The target is a TfoX/Sxy family protein from an Actinomycetes bacterium, possibly a single domain of it, and the binder is a nanobody. The site is a methionine-rich surface of strands and loops, with arginines nearby. Every structure and outcome here is computed, and no measurement of binding backs any of them.

Target sequence: MTDEPEAYRRLVEALLASDPAVSEAQMMGMPSLKLGSKMFGGLTGGHLVLRIGRGRAGELIESGRAKPFDPSGRDRPMKDWAMFPEPDDDWLALAEEAKGQTL

Starting nanobody: EVQLVESGGGLVQPGGSLRLSCAASGRTFSISVMGWFRQAPGQEREFVALIYSSDGRTDYSDSAKGRFTISRDNAKNTVYLQMNSLKPEDTGVYFCAAVGVGDYLTEYWGQGTQVTVSS

This is the structural model for those sequences.
């Protein structure tokens, strides 16, 4: 059994099946998702992170659906990104949205 | 850009210890995670240990748990790997790696330092 949430595996499989430009990769052993050469998502510490656009990320964070993605820990969140700490049925839809922003 | 420079490798007898260091340098940047990977001849590079900047969490491969300790000096962007109870199967080139945070997330790798465990 992998350490990845089942919801993450399901969204990856759905994206790979529907879009040949999507690929699965690793960043220092952490799962990541790319569209062409551009990374738009992945897992860090079991949490889904997505590059979903500044406006949308802000909405999700303000509403409590996501948390800021601050990978450096210095209170400098990446403004185009949002972090989703708990598996949710919405993960695929959110990942599709992030992919669309990457185009 | 970020440059990673490893040091501390060498020849050591089984049961011995080594401490590897990796200094990250470059213009204005933040590091989200640093870690160590290793590669034996004819094998793929494998994970050894990671440390996250955000909360100091660490992660170890099964082969490293209990024998190796990763630590970081956040002020200096330097990571250390204390390797104890070394075995011949620990032999390989040890690479430092980091994820830099700027406009993008970027993966950086050092050139590696050789560790040889042999009598």
């Amino acid at each position: 059994m992998t350490d990845e949430p089942e919801a993450y595996r399901r969204l990856v499989e759905a994206l790979l099946a529907s879009d040949p430009a999507v690929s699965e990769a690793q960043m220092m052993g952490m799962p990541s998702l790319k569209l062409g050469s551009k990374m738009f998502g992945g897992l860090t510490g079991g949490h889904l992170v997505l590059r979903i656009g500044r406006g949308r990320a802000g909405e999700l964070i303000e509403s409590g659906r996501a948390k800021p993605f601050d990978p450096s820990g210095r209170d400098r969140p990446m403004k185009d990104w949002a972090m989703f700490p708990e598996p949710d049925d919405d993960w695929l839809a959110l990942a599709e949205e992030a992919k669309g922003q990457t185009l | 850009e970020v440059q990673l420079v490893e040091s501390g490798g060498g020849l050591v007898q089984p049961g011995g210890s080594l401490r590897l260091s990796c200094a990250a340098s470059g213009r204005t940047f933040s590091i989200s995670v640093m870690g160590w990977f290793r590669q034996a001849p004819g094998q793929e590079r494998e994970f050894v240990a990671l440390i996250y900047s955000s909360d100091g969490r660490t992660d170890y491969s099964d082969s490293a748990k209990g024998r190796f300790t990763i630590s970081r000096d956040n002020a200096k962007n330097t990571v250390y790997l204390q390797m104890n109870s070394l075995k011949p199967e620990d032999t390989g080139v040890y690479f430092c790696a980091a994820v830099g945070v700027g406009d993008y997330l970027t993966e950086y790798w050092g050139q590696g330092t050789q560790v040889t465990v042999s009598s």

Numbering runs sequentially along each chain, not by an antibody scheme. At the start, the binder's F37, A97, V99 and E107 gather around target M28, while its L105 lies against target M27, M39, F69 and M78. Binder S32 and S53 meet the target loop at P71 and S72. Each design edits the binder and is compared with the template, the best sequence up to that point.

## Design 1: CDR3 positions 102 and 103

G102Q+D103T leaves predicted affinity about the same. Both original residues only graze target M78. The glutamine does likewise, and the threonine brushes target R51. Neither polar replacement finds a firm partner, and the starting nanobody remains the template.

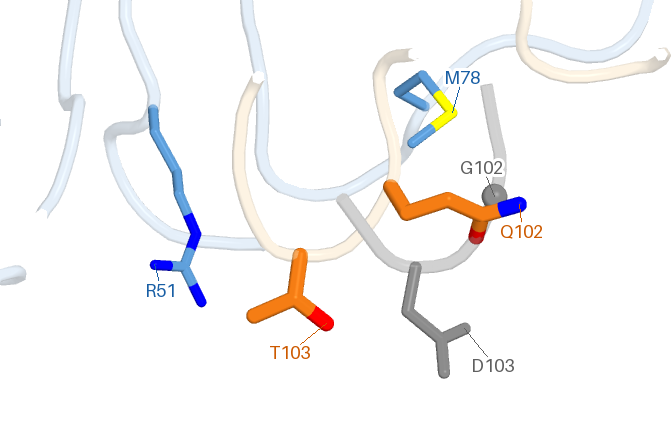
G102Q+D103T beside target R51 and M78, with old side chains in gray, new ones in orange and target residues in blue. These views use one predicted model apiece and draw its polar contacts as dashes; the text goes by what most predictions agree on, which may be fewer bonds.

## Design 2: CDR3 position 97

With A97I, predicted affinity is lower. The alanine rests against target M28, whereas the isoleucine variant cannot be placed reliably on the target. Hydrophobic chemistry suits a methionine, so the likely difficulty is the larger, branched shape. The alanine stays.

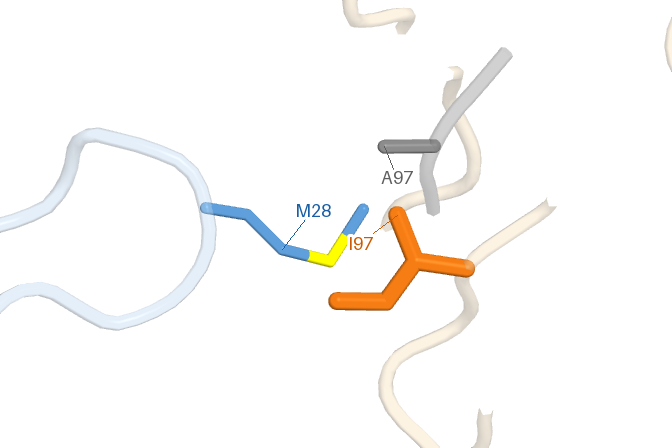
A97I next to target M28.

## Design 3: CDR2 position 57 and CDR3 position 105

R57G+L105T makes no real difference to predicted affinity. Position 57 gives up only a faint contact with target G45. The threonine keeps target M39 but loses the leucine's reach to M27, F69 and M78, and binder V101 also leaves M78. New hydrogen bonds, from the binder's S54 backbone to target P71 and from binder D59 to target T2, may compensate. The template is unchanged.

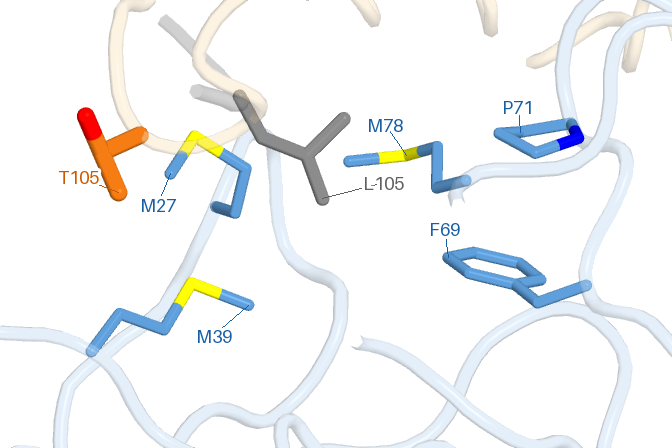
L105T with target M27, M39, F69, P71 and M78.

## Design 4: CDR1 position 34

After M34S, predicted affinity is essentially level. Methionine and serine alike only skim target M28, which suggests that this side chain contributes little to the interface. The edit is not kept.

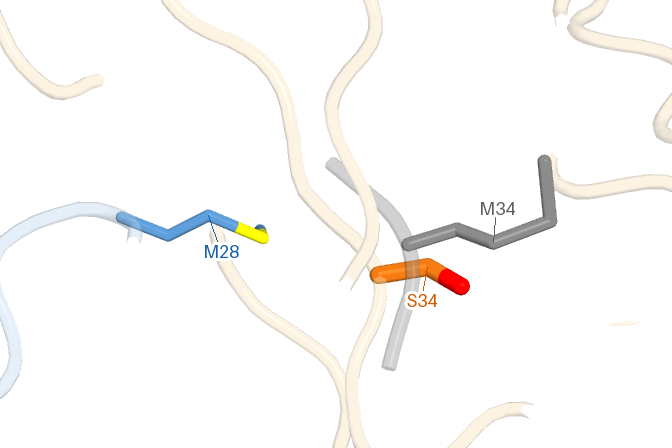
M34S near target M28.

## Design 5: CDR3 positions 98 and 107

A98N+E107M gives a lower predicted affinity. In the template, A98 is marginal to target M28, while E107 lies along target M27 and M28 and hydrogen-bonds to the M28 backbone. Methionine cannot replace that bond, but the variant has no dependable pose, and either edit could be responsible. Both are dropped.

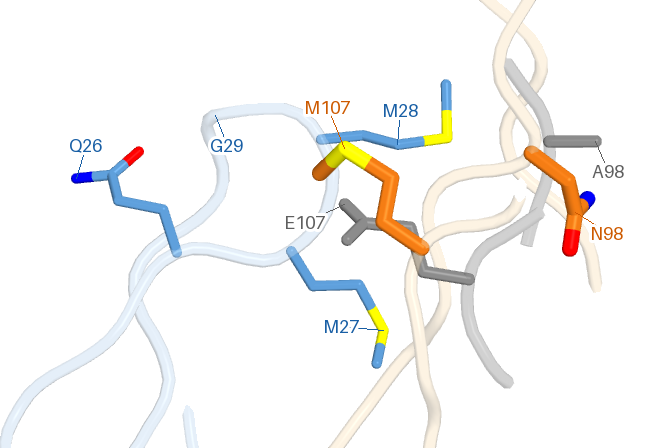
A98N+E107M laid onto the template's pose, with target Q26, M27, M28 and G29.

## Design 6: CDR3 positions 97 and 107

For A97P+E107F, predicted affinity is lower, and the model settles on no clear binding mode. Both original residues contact target M28. Proline removes a backbone hydrogen-bond donor from a binder strand, and phenylalanine lacks the glutamate's ability to bond to the target backbone. Either could matter, and the template stands.

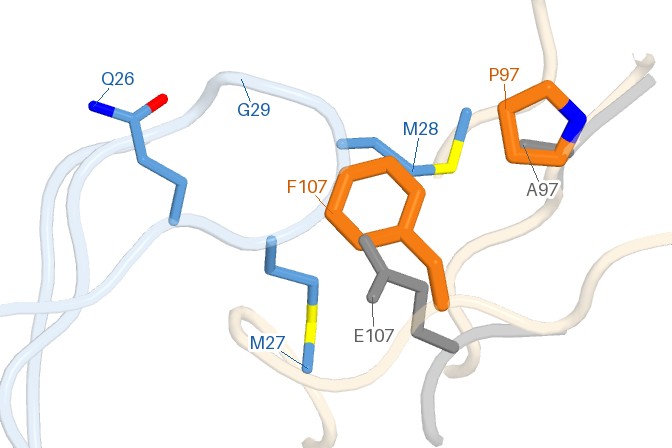
A97P+E107F laid onto the template's pose, with target Q26, M27, M28 and G29.

## Design 7: CDR1 position 35

G35K lowers predicted affinity. The glycine sits at the edge of contact with target M28, and with lysine the complex becomes uncertain. A long, charged side chain probably intrudes on space that the methionine uses. The glycine is retained.

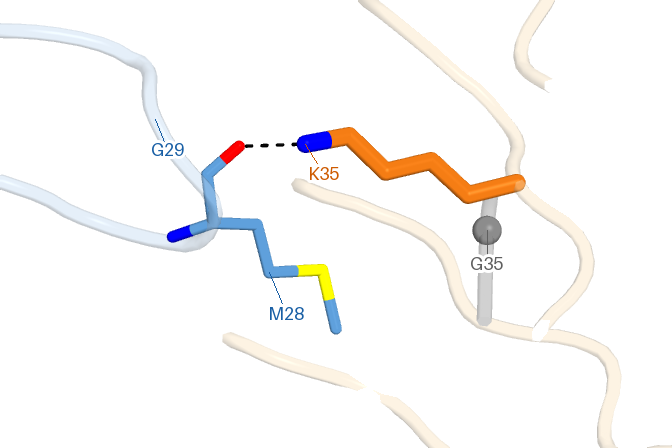
G35K beside target M28 and G29.

## Design 8: CDR1 position 35 and CDR2 position 52

Predicted affinity with G35P+Y52N is lower, with no trustworthy pose. Proline constrains the binder's backbone next to target M28, while asparagine removes the aromatic ring that lies on target M30. Their effects cannot be separated, and neither edit is adopted.

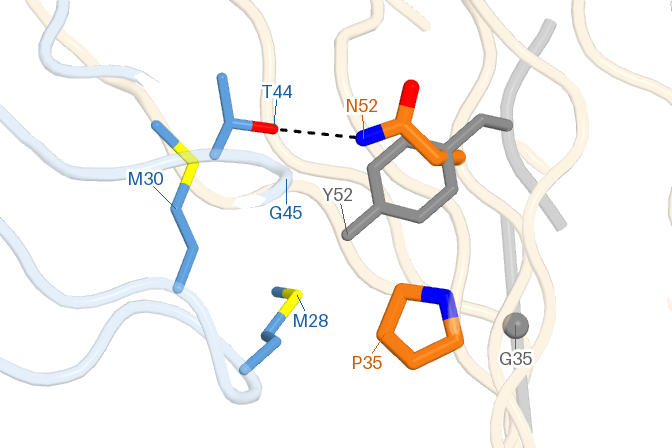
G35P+Y52N with target M28, M30, T44 and G45.

## Design 9: CDR2 position 54 and CDR3 position 97

S54R+A97R comes out lower in predicted affinity. The serine lightly borders the target loop from D70 to G73, the alanine meets target M28, and the variant's placement is unresolved. A bulky, charged residue beside M28 is a plausible cause, though the arginine at 54 may contribute. The template stays.

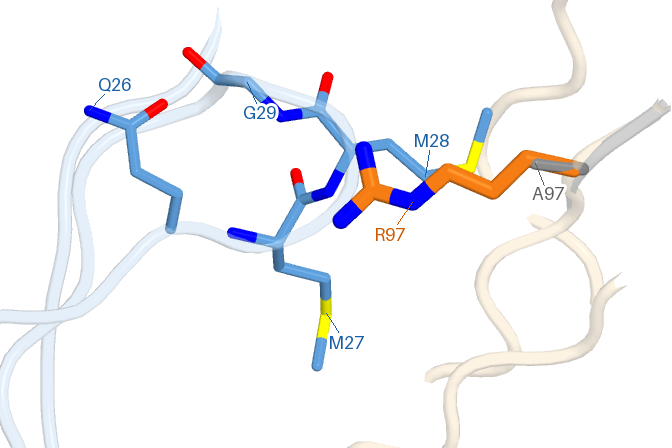
A97R laid onto the template's pose, with target Q26, M27, M28 and G29.

## Design 10: CDR1 position 32 and CDR3 position 105

S32D+L105Y holds predicted affinity about where it is. The aspartate keeps the serine's contact with target P71 and adds a hydrogen bond to target T44. The tyrosine retains target M27 and M39 but trades F69 and M78 for W81. Binder Y52, V99 and V101 pick up target G45, M30 and F69, respectively. These extra contacts bring no net gain, and the edits are set aside.

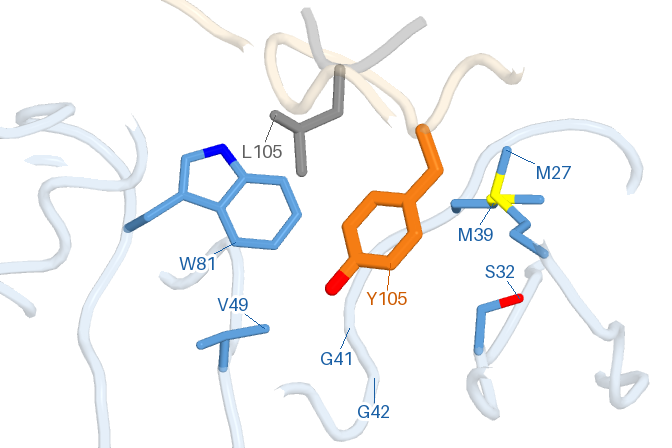
L105Y among target M27, S32, M39, G41, G42, V49 and W81.

## Design 11: CDR1 position 32 and CDR3 position 103

With S32L+D103E, predicted affinity is higher. Where serine meets only target P71, leucine also reaches target M30 and F69, a good nonpolar match. The aspartate merely skirts target M78, but the longer glutamate forms a salt bridge and a backbone hydrogen bond with target R51.

Binder Y104 now lies against target K38, R51 and T102, while binder Y52 releases M30 and L105 releases F69 and M78. The interface has rearranged, so the credit belongs to the pair. This design becomes the template.

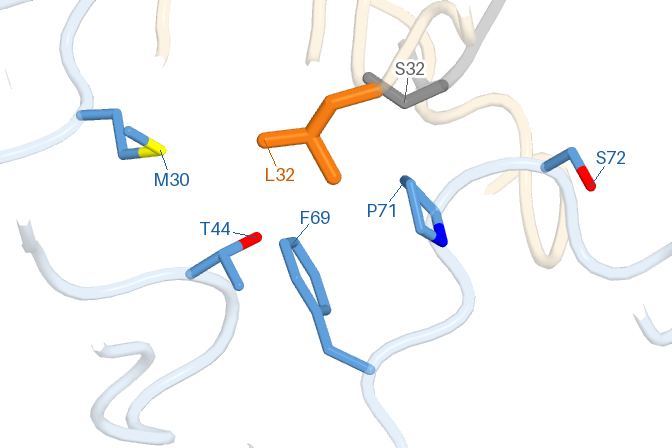
S32L with target M30, T44, F69, P71 and S72.

## Design 12: CDR1 position 31 and CDR2 position 53

I31P+S53R makes predicted affinity far lower. Both template residues are in loose contact with target P71 and S72, and the variant has no reliable pose. Proline may distort CDR1, or the arginine may be repelled by target R74. Neither is kept.

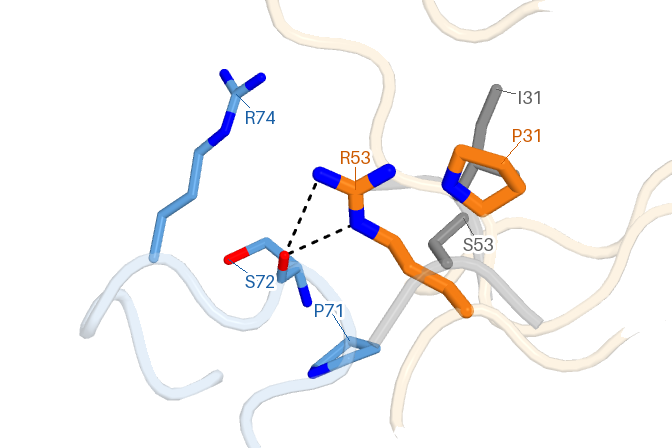
I31P+S53R by target P71, S72 and R74.

## Design 13: CDR1 position 30

S30G yields a higher predicted affinity. The serine brushes target P71, S72 and M78, and the glycine only P71 and M78, so direct contact does not explain the gain. Elsewhere, binder F29 gains target R76 and binder Y104 gains target F40, perhaps because CDR1 settles differently. The edit joins the template.

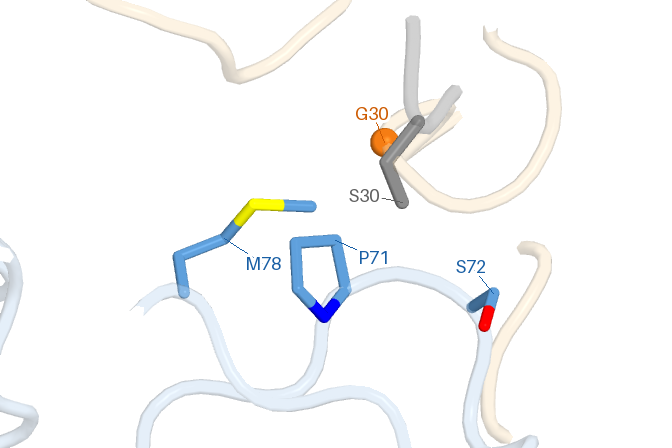
S30G near target P71, S72 and M78.

## Design 14: CDR1 positions 31 and 35

Predicted affinity is far lower for I31L+G35F. Leucine grazes target P71 and S72 just as isoleucine does. Phenylalanine presses on target M28, which the glycine hardly reaches, and binder E107 and W109 gain contact with M28 too. More contact evidently need not mean a better fit. Crowding at 35 would agree with G35K, although I31L cannot be excluded. Both edits are discarded.

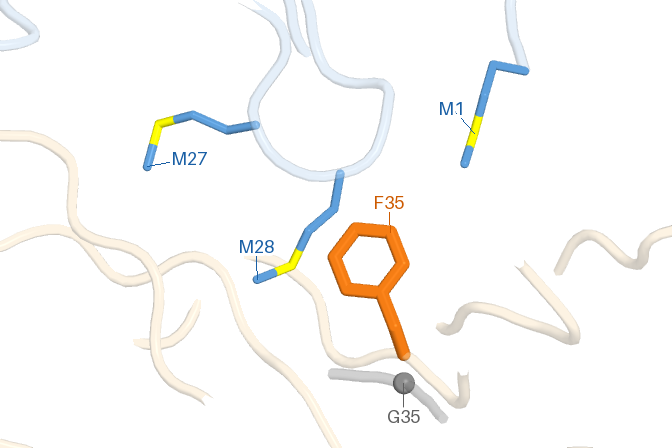
G35F with target M1, M27 and M28.

## Design 15: CDR3 position 105

L105R leaves predicted affinity far lower. In this template, the leucine nestles among target M27, M39 and W81 and forms a backbone-to-backbone hydrogen bond with M39. With arginine, no convincing complex emerges. Since threonine and tyrosine are tolerated in earlier pairs, burying a charge seems a likelier problem than size alone. The leucine stays.

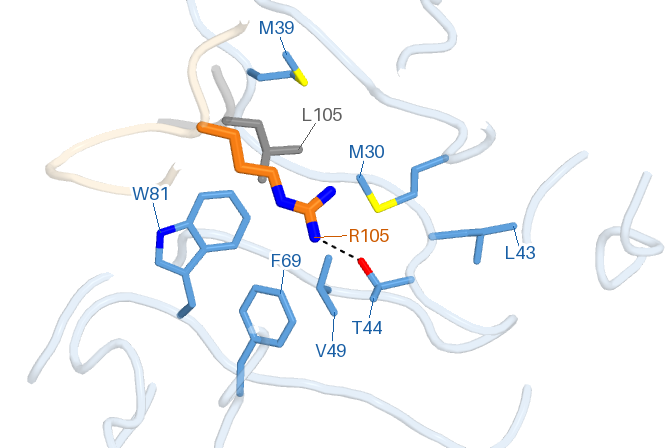
L105R among target M30, M39, L43, T44, V49, F69 and W81.

## Design 16: CDR1 position 30 and CDR3 position 99

G30Y+V99W is far lower in predicted affinity, and its pose is uncertain. The glycine lies on the fringe of target P71 and M78, while the valine fits against target M27 and M28. Tryptophan may overfill that space, but the tyrosine's share is unknown. The template carries on unchanged.

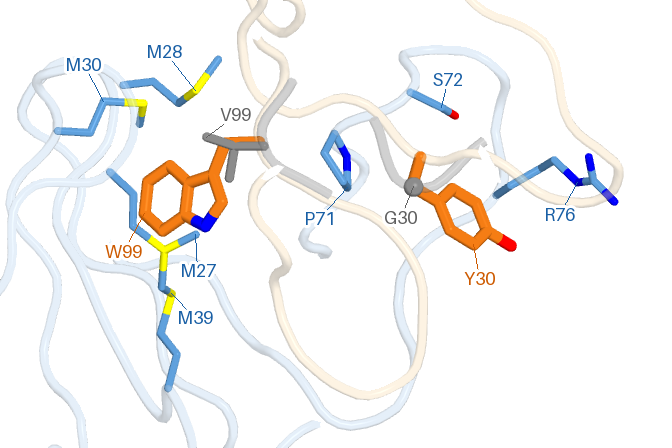
G30Y+V99W with target M27, M28, M30, M39, P71, S72 and R76.

## Design 17: CDR1 position 33 and CDR2 position 53

V33I+S53I brings a higher predicted affinity. One extra carbon at 33 turns a glancing contact with target M28 into a close one. The isoleucine at 53 keeps the serine's contact with target S72, and binder S54 joins it, although binder G102 loses a backbone hydrogen bond to target W81. Snugger nonpolar contact may explain the gain, with neither edit tested alone. Both enter the template.

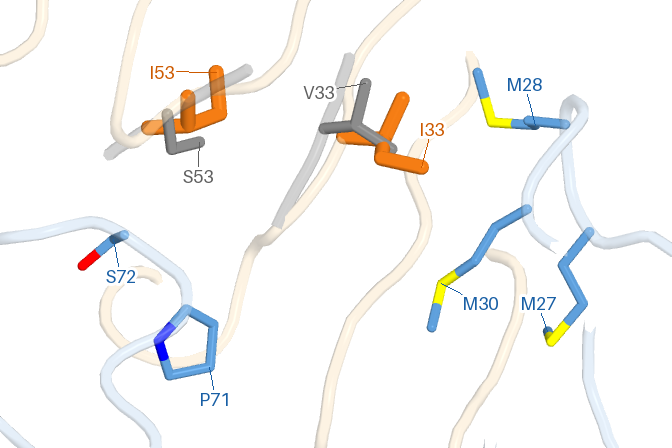
V33I+S53I with target M27, M28, M30, P71 and S72.

## Design 18: CDR3 position 97

With A97L, predicted affinity is far lower. Leucine contacts target M28 as alanine does, but binder V99 loses its own contact with that methionine. The larger side chain seems to disturb the fit of its neighbor, consistent with the poor result for isoleucine. The alanine is retained.

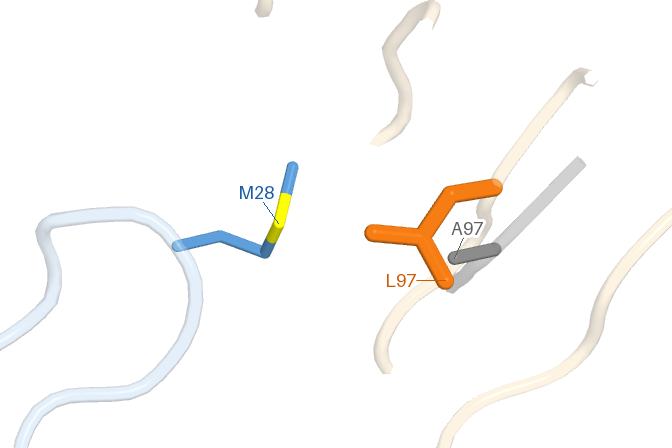
A97L against target M28.

## Design 19: CDR1 position 30

G30R raises predicted affinity. Glycine only skims target P71 and M78, whereas arginine lies against M78. No salt bridge appears, so the benefit probably comes from the nonpolar stretch of its side chain. Because glycine also improves on serine, the two may help in different ways. The edit is kept.

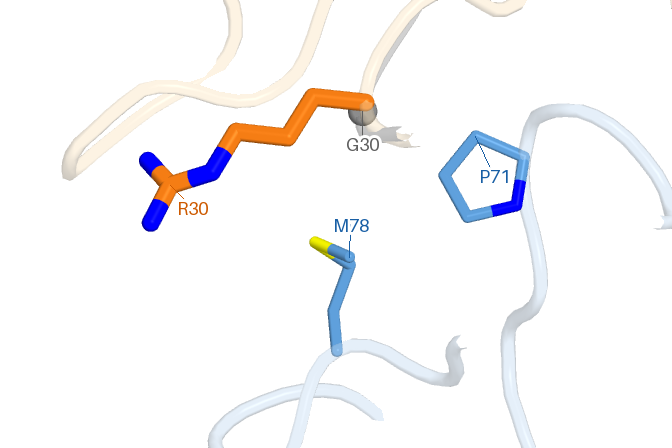
G30R beside target P71 and M78.

## The resulting nanobody

Design 19 is the best overall, carrying S30R+S32L+V33I+S53I+D103E relative to the start. Its predicted affinity is far higher than the starting nanobody's, and its interface is modelled with confidence.

Final sequence: EVQLVESGGGLVQPGGSLRLSCAASGRTFRILIMGWFRQAPGQEREFVALIYISDGRTDYSDSAKGRFTISRDNAKNTVYLQMNSLKPEDTGVYFCAAVGVGEYLTEYWGQGTQVTVSS

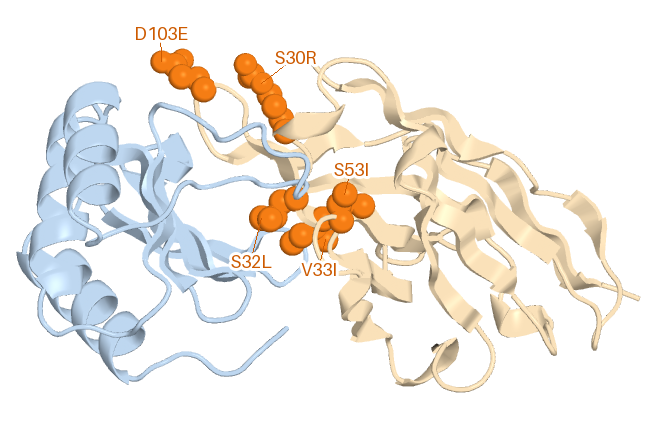
The whole final complex, with the target in pale blue, the binder in pale orange and side chains that differ from the start as orange spheres.

## What the target wants

The predictions favor a close, nonpolar fit around target M28, supplied by binder I33, F37, L50, A97 and V99. Binder position 35 does best as glycine and 97 as alanine, since every design that replaces either has lower predicted affinity.

Across target M30, F69, P71, M78 and W81, they favor medium-sized aliphatic residues, namely binder L32, V101 and L105, with L105 also bonding to the backbone of target M39. Binder F29 and R30 cover target M78, and binder I53 and S54 rest on target S72.

Polar groups appear most useful where they have a partner. Binder E103 pairs with target R51, with binder Y104 lying alongside against target K38 to F40, and binder T28, N74 and N77 hydrogen-bond to target R74. The support for L32, E103, I33 and I53 comes from paired edits.

The predictions argue against added bulk at binder positions 35 and 97 and against a positive charge at 105. Paired edits also give reason for caution about tryptophan at 99, prolines at 31, 35 and 97, and replacing E107. Above all, they favor side chains that fit the space among the target's methionines without displacing their neighbors.